The target was a glycolipid-binding domain-containing protein from Brevibacillus, possibly just one domain of it. The site was mostly strands and loops, mixing aromatic and charged side chains, and the binder was a nanobody (VHH) that reached it with all three CDRs.

Target sequence: MLPTNVIWKPTAGVGYEHLRIREGSNRIHVNSMVIGRLDDATLTRIQYEMVLDSNWVTREVSMGIMGEEGALHLSSDGKGNWTNETGEPISELFGCIDIDISCTPFTNTLPIRRLSYTQLEPQYIQVAYFSAHELTYRQVQQQYTLLESKGDSSVYRYLAGTFMENITVDSNGLVLIYPELFLREQL

Starting nanobody: QVQLVESGGGLVQAGGSLRLSCAASESTLRINAMGWFRQAPGPEREFVATITLSSGSTYYRNSVKGRFTISRDNAKNTVYLQMNNMKPEDTAVYYCAANVLEGNQRLVGDLYWGQGTQVTVSS

Structure prediction before any mutation:
Amino acid sequence: MLPTNVIWKPTAGVGYEHLRIREGSNRIHVNSMVIGRLDDATLTRIQYEMVLDSNWVTREVSMGIMGEEGALHLSSDGKGNWTNETGEPISELFGCIDIDISCTPFTNTLPIRRLSYTQLEPQYIQVAYFSAHELTYRQVQQQYTLLESKGDSSVYRYLAGTFMENITVDSNGLVLIYPELFLREQL
Amino acid sequence: QVQLVESGGGLVQAGGSLRLSCAASESTLRINAMGWFRQAPGPEREFVATITLSSGSTYYRNSVKGRFTISRDNAKNTVYLQMNNMKPEDTAVYYCAANVLEGNQRLVGDLYWGQGTQVTVSS
């Protein structure tokens, strides 16, 4: 059962995320509010929204800082072609299927649910990486490896550049434990 | 801007040991992971080892497991690569690399690179 509400908090410092998931017949709608410090001591409120298809492929993403002008609105055909809000191609994101948003562990779920994993065999992906603080994006290469499954949870190794962590997810692929960064709250 | 300074490279005989270090300059952005890549003539830079500074989690290229050990000194923003039982195929320019954390949320930003240090293993 996919939860309607998910809460994450940072393991240290001030912050909170409230994610809402609404599952339709052929679309998954995600709306989230993130409170935290993004680049120093400044507290910030970020809202993001996503539309996924039934295969957990990203079709739309929008984000902005509450109370400030400026926002990102991007669309994808699910085949690596990205367009901005005026329909212009974004060639620098060509080939990216999943996104990764800097302020949340939710987007780690996307490749976990979309791809098929054989234990200990890495999956290599290119993601559209979004800096929520700067409202910018670029292509980033990442690896996900299923390390183990234990009933209602699984552990995946996430590697990007020099950053590596073993992420614990629930049976839906939603993050339970992101070591030293995020913990899922029980509701 | 993060600056990375490698040291400890040089010439070593096969079977010997060498220890690299990489010190990162302080910046307004916090470094969340550091590691080592290497480049021999021809191929692109290849991954060697990494350590996530907050958790201490490590990951190694298979060919160096058991011979190389990465470690950290978070107080100095410094990582070390202890290279034991070295082989001629370990000969390369070794590059330190770092990922930067934005705020108190997890971010995997750009890699920052050092200028490299030569390691040569003689037979």
């Amino acid at each position: 059962m996919l939860p309607t509400n998910v809460i994450w908090k940072p393991t240290a410092g001030v912050g909170y995320e409230h994610l809402r998931i609404r599952e339709g017949s052929n679309r998954i709608h995600v709306n989230s509010m993130v409170i935290g410090r993004l680049d120093d001591a400044t507290l910030t409120r970020i809202q993001y929204e996503m539309v996924l298809d039934s295969n957990w492929v990203t079709r739309e993403v929008s984000m902005g800082i509450m109370g400030e002008e400026g926002a990102l609105h991007l669309s994808s055909d699910g085949k690596g072609n990205w367009t901005n809000e005026t329909g212009e191609p974004i060639s620098e994101l060509f080939g990216c299927i999943d996104i990764d948003i800097s302020c949340t562990p939710f987007t780690n779920t996307l490749p976990i649910r979309r791809l098929s994993y054989t234990q200990l065999e890495p999956q290599y992906i290119q993601v559209a990486y979004f800096s929520a603080h700067e409202l910018t994006y670029r292509q980033v290469q990442q690896q996900y490896t299923l390390l183990e499954s234990k009933g209602d949870s699984s552990v995946y190794r996430y590697l990007a550049g020099t950053f590596m962590e073993n992420i614990t997810v629930d049976s839906n692929g939603l993050v339970l434990i992101y070591p030293e960064l995020f913990l899922r709250e029980q509701l | 801007q993060v600056q990375l300074v490698e040291s400890g490279g040089g010439l070593v005989q096969a079977g010997g040991s060498l220890r690299l270090s990489c010190a990162a300059s302080e910046s307004t952005l916090r470094i969340n992971a550091m590691g080592w890549f290497r480049q021999a003539p021809g191929p692109e830079r290849e991954f060697v080892a990494t350590i996530t500074l907050s958790s201490g989690s490590t990951y190694y290229r298979n060919s160096v497991k058991g011979r190389f050990t990465i470690s950290r000194d978070n107080a100095k923003n410094t990582v070390y690569l202890q290279m034991n039982n070295m082989k001629p195929e370990d000969t390369a320019v070794y590059y330190c690399a770092a990922n930067v954390l934005e705020g108190n949320q997890r971010l995997v930003g750009d890699l920052y690179w050092g200028q490299g240090t030569q390691v040569t293993v003689s037979s």

Numbering runs sequentially along each chain and follows no antibody scheme. Nothing here was measured: the structures were computed, and each effect on binding was a prediction drawn from the modelled interface. Every mutant was compared with the baseline, meaning the best design up to that point.

## Mutant 1: S54K and R106Y

With S54K in CDR2 and R106Y in CDR3, predicted affinity was essentially unchanged. K54 lay against target E180, as the serine had. Binder R106 had formed a salt bridge to target D100 and rested on Y178, L181 and F182, whereas the tyrosine leaned on target S102. Binder L107 picked up target L181, perhaps compensating. Neither mutation was kept.

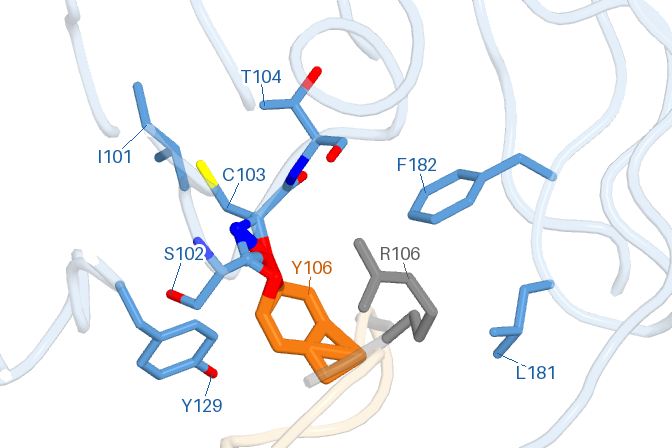
R106Y near target S102, L181 and F182, with the old side chain gray, the new one orange and target residues blue. Each close-up shows one of several predicted models, with close polar atoms joined by dashes; only those that persist from model to model count as bonds in the text.

## Mutant 2: S55V and L107F

S55V in CDR2 with L107F in CDR3 was computed to be unfavorable. Valine has no hydroxyl, so the serine's hydrogen bond to target E165 disappeared. Binder position 107 only grazed the target with either side chain. The lost bond was a plausible cause, though the two mutations were not separated.

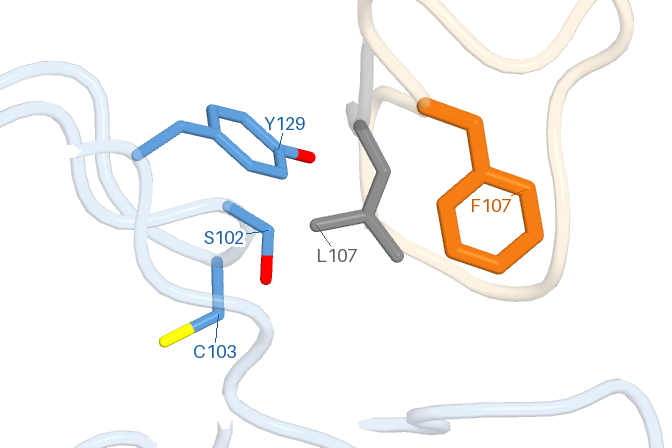
L107F beside target S102, C103 and Y129.

## Mutant 3: Y59W and A97V

Computed binding went down sharply with Y59W in CDR2 and A97V at the base of CDR3. The tyrosine had lain across target R157, L159 and M164; the bulkier tryptophan met Q143 and L159. V97 made no lasting contact, and binder A33 lost its hold on target T162 and F163. Added bulk at either position may have disturbed the fit.

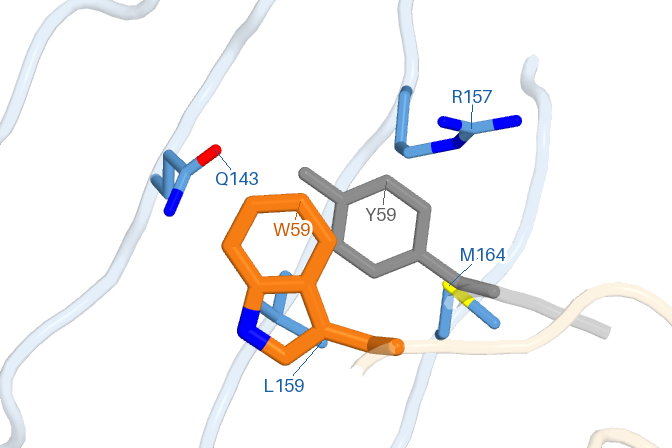
Y59W among target Q143, R157, L159 and M164.

## Mutant 4: M34L and G103H

M34L in CDR1 and G103H in CDR3 were computed to be neutral together. Binder position 34 stayed at the fringe of target T162. The glycine's backbone hydrogen bond with target L38 gave way to histidine packing on that residue, and binder Q105 gained a bond to target S131. The trade appeared even, and the baseline stood.

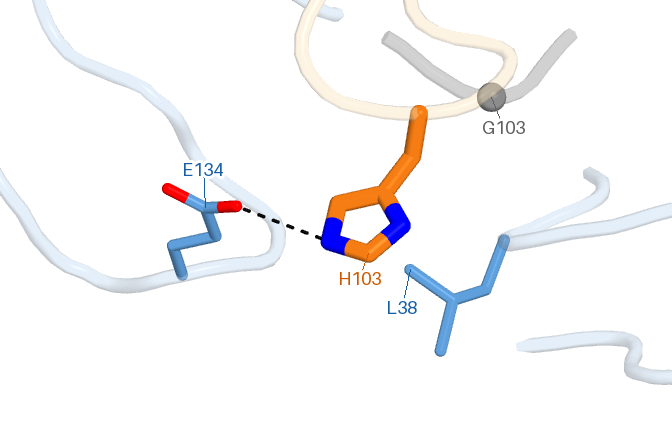
G103H near target L38 and E134, with the old binder laid onto the new pose.

## Mutant 5: Y59E and R106W

Predicted affinity was much lower with Y59E and R106W. Binder E59 formed a salt bridge with target R157 and kept M164, but left L159. W106 hardly reached the target and had no charge to pair with its D100. The pose also shifted, so the new salt bridge apparently could not offset the wider disruption.

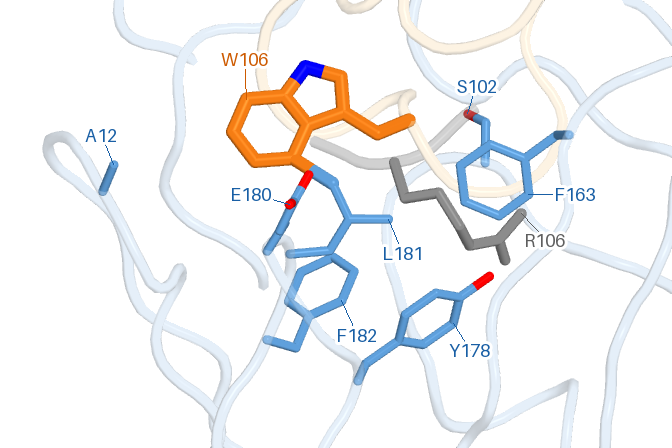
R106W with target S102, F163, Y178 and L181.

## Mutant 6: E102Q and R106Y

E102Q and R106Y, both in CDR3, left computed binding about level. Binder position 102 exchanged a hydrogen bond to target S131 for packing on D39. This time Y106 hydrogen-bonded to target D100 and settled among F163, Y178, L181 and F182. Its hydroxyl and ring seemed able to stand in for arginine's polar tip and long stem, but the pair was not adopted.

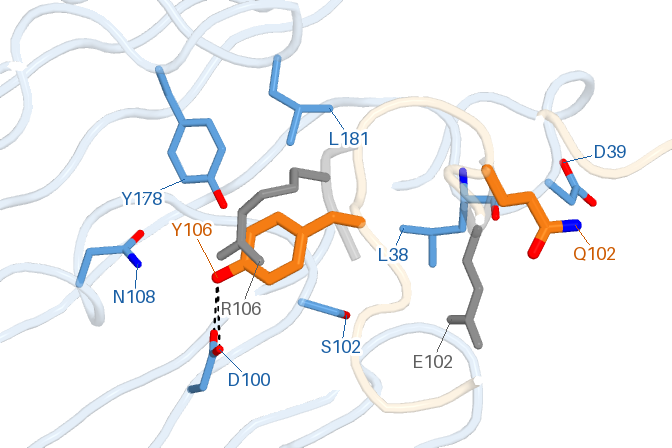
R106Y and E102Q with target L38, D39, D100 and Y178.

## Mutant 7: S55T and Y59H

Predicted affinity decreased with the CDR2 pair S55T and Y59H. Threonine preserved the hydrogen bond to target E165, and histidine touched the same target residues as the tyrosine, so the local contacts did not explain the result. Farther away, binder E102 and G109 lost their bonds to target S131 and R138, respectively.

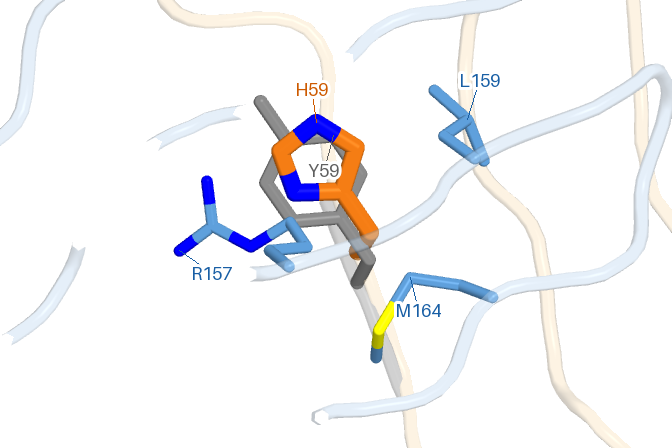
Y59H against target R157, L159 and M164.

## Mutant 8: S55G

S55G alone was computed to be unfavorable. Removing the side chain removed the hydrogen bond to target E165, and nearby binder T52 came away from target F163, M164 and E165. The serine probably helped seat CDR2 against this strand, a job that flexible glycine would do poorly.

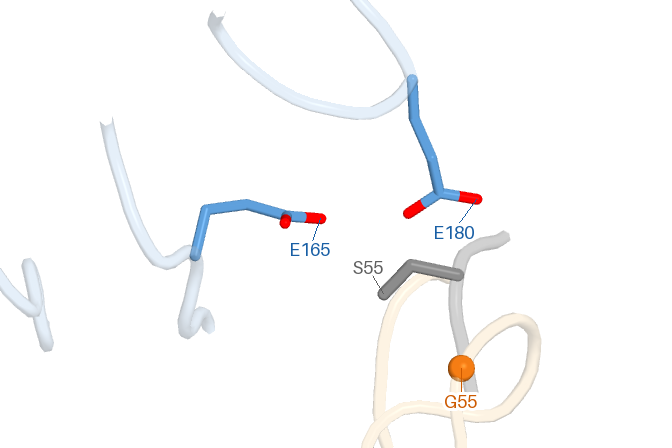
S55G near target E165 and E180.

## Mutant 9: L29I and G103S

L29I in CDR1 with G103S in CDR3 made no clear difference to predicted affinity. Binder position 29 had no consistent contact in either form. S103 still hydrogen-bonded to the backbone of target L38, although binder N104 lost its backbone pairing with target R37. The starting design remained the baseline.

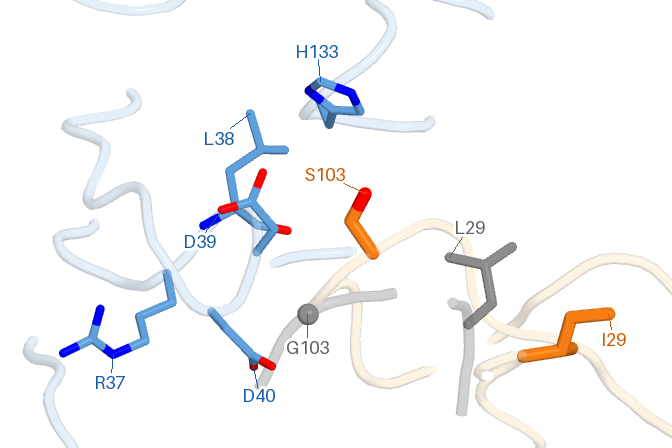
G103S and L29I, with target R37, L38, D39 and H133.

## Mutant 10: R106N

Computed binding held steady with R106N. The short asparagine gave up the salt bridge to target D100 and the hydrophobic patch around Y178, bonding to target S102 instead, while binder L107 gained contact with target F182. Although not kept, this single mutation suggested that the arginine was replaceable in this baseline, however important its contacts looked.

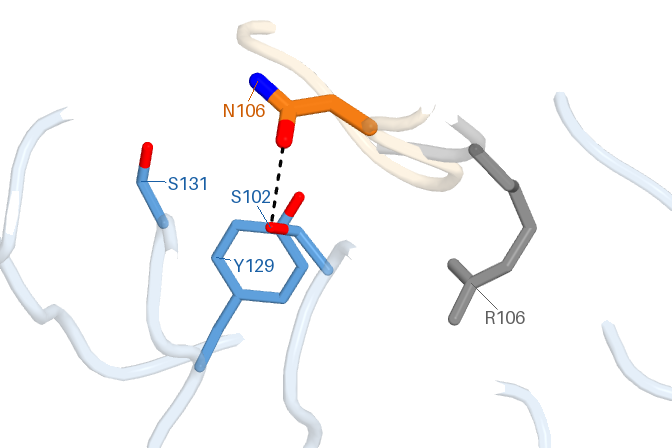
R106N near target S102, Y129 and S131, with the old binder superimposed on the new pose.

## Mutant 11: Q105G

With Q105G in CDR3, predicted affinity was lower. The glutamine had rested on target C103, whereas glycine only brushed target L181. The pose moved, and binder A33 and T52 both lost contact with target F163. The side chain may have braced CDR3, or glycine may have loosened the loop.

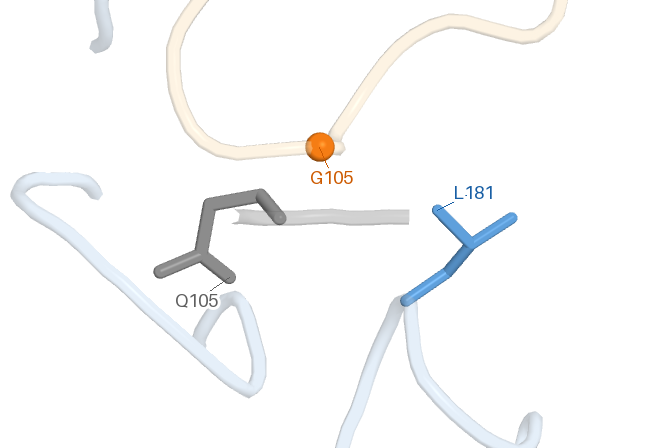
Q105G near target L181, with the old binder overlaid on the new pose.

## Mutant 12: E102L

E102L in CDR3 increased predicted affinity. The glutamate had hydrogen-bonded to target S131; leucine instead nestled against target L38, D39 and H133. Nonpolar packing probably suited this spot, as might shedding a negative charge near acidic loops. Charge removal alone seemed insufficient, since E102Q had brought no gain, albeit alongside R106Y.

Elsewhere, binder F37 and F47 met target G161 and L159, while binder A33 lost its backbone bond to target T162. This mutant became the baseline.

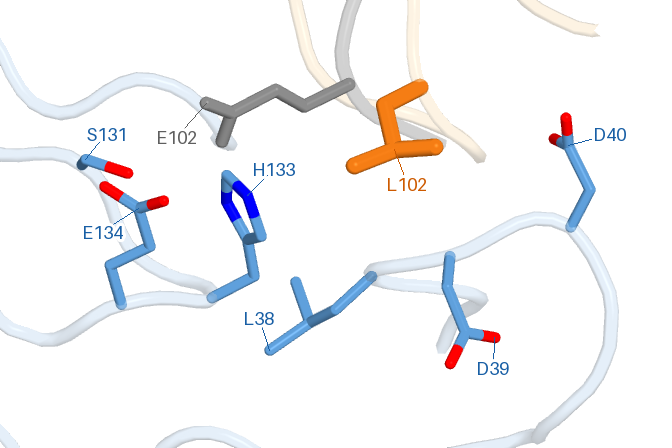
E102L among target L38, D39, S131 and H133.

## Mutant 13: N104D and R106L

Adding N104D and R106L in CDR3 made computed binding go down. D104 kept its bonds to the backbone of target R37 but lost contact with target P10. In the new baseline, binder R106 had paired with target D100 and hydrogen-bonded to I101, S102, T104 and Y178. Leucine retained only packing on target F163 and L181. Losing that polar network may have been costly, though N104D could also have contributed.

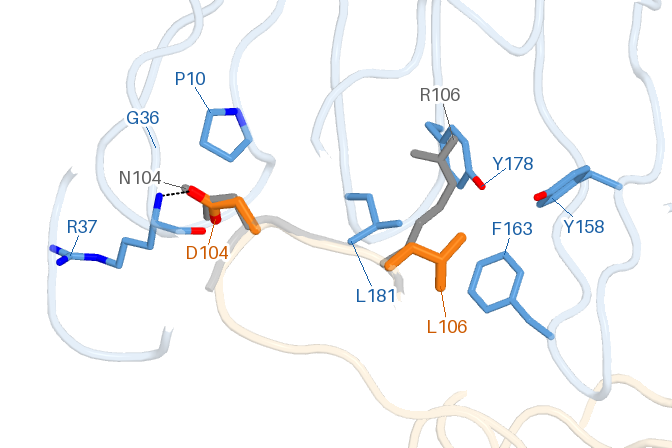
R106L and N104D with target P10, R37, F163 and Y178.

## Mutant 14: N32H and A33S

The CDR1 pair N32H and A33S was computed to be favorable. H32 kept the asparagine's contact with target F163 and added packing and a hydrogen bond to E165. Where alanine had simply rested on target T162, S33 hydrogen-bonded to its side chain and to the backbone of T162 and F163. Binder N99 regained bonds to that same backbone. A small hydroxyl seemed well suited to these closely spaced polar groups, and both mutations joined E102L in the baseline.

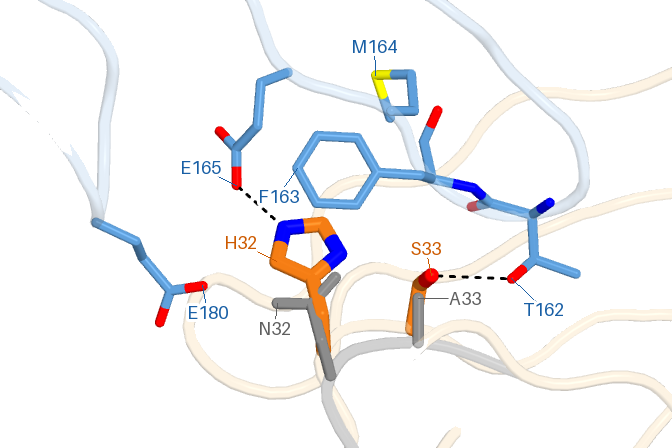
N32H and A33S beside target T162, F163 and E165.

## Mutant 15: H32N

The reversion H32N left predicted affinity about the same. With binder S33 present, asparagine also touched target F163 and hydrogen-bonded to E165. That pointed to A33S as the main source of the preceding gain. The baseline kept H32.

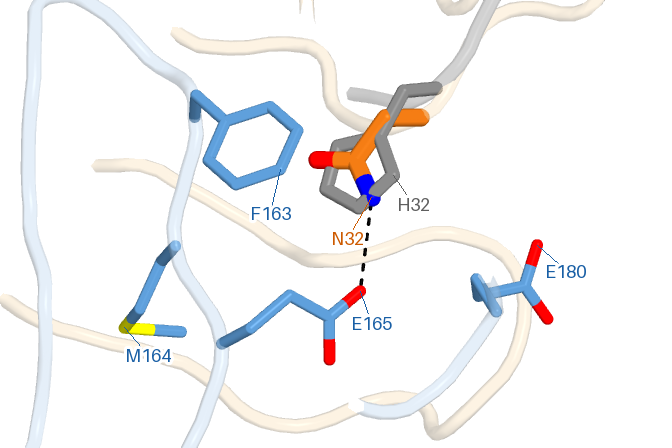
H32N beside target F163, M164 and E165.

## Mutant 16: G109A

G109A in CDR3 was computed to be neutral. The backbone bond to target R138 survived, and the added methyl touched target Y129 and R138. Binder V108 lost its backbone bond to target Y129, however, possibly cancelling the benefit. Glycine stayed in the baseline.

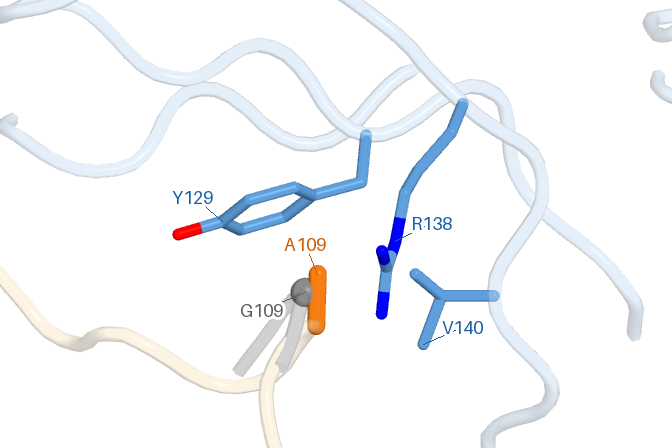
G109A with target Y129, R138 and V140.

## Mutant 17: G35F and L107F

Predicted affinity decreased steeply with G35F in CDR1 and L107F in CDR3. F35 pressed on target T162, which glycine had scarcely reached, and binder S33 lost its hydrogen bonds to that residue. F107 gave up the leucine's contact with target H133. Crowding around target T162 was a likely cause, though L107F could have shared the blame. Both were dropped.

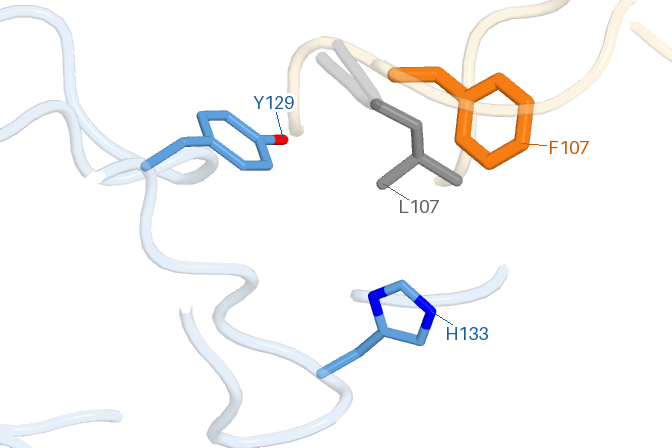
L107F near target Y129 and H133.

## The overall best design

The best design carried N32H, A33S and E102L. Its predicted affinity was much higher than that of the starting nanobody, and its interface was modelled with confidence.

Final sequence: QVQLVESGGGLVQAGGSLRLSCAASESTLRIHSMGWFRQAPGPEREFVATITLSSGSTYYRNSVKGRFTISRDNAKNTVYLQMNNMKPEDTAVYYCAANVLLGNQRLVGDLYWGQGTQVTVSS

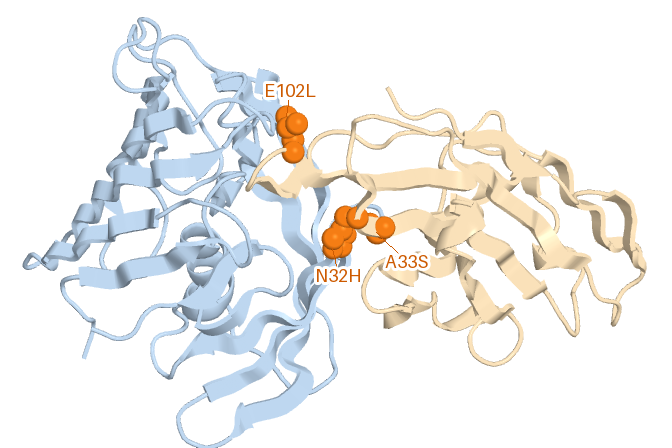
The final complex, with the target pale blue, the binder pale orange and side chains that differ from the start as orange spheres.

The predictions favored two features most clearly: a small hydrogen-bonding serine at binder position 33, working with binder N99 against target T162 and F163, and a nonpolar leucine at binder position 102 against target L38, D39 and H133. Histidine or asparagine served equally at binder position 32.

They also favored keeping the binder's small polar S55, its Q105, and its aromatic Y59 over target R157 and L159, although Y59 was never mutated alone. Binder R106 tolerated tyrosine or asparagine early on, but in the final design it made an extensive network around target D100, so a side chain able to hydrogen-bond looked safest.

The changes to avoid in the binder were glycine at 55 or 105 and, on the weaker evidence of paired mutations, added bulk at 35, 59, 97 or 107 and leucine or tryptophan at 106. Extra packing was not favored when it came at the cost of a broadly disturbed fit around target T162 and F163 with nothing to make up for it.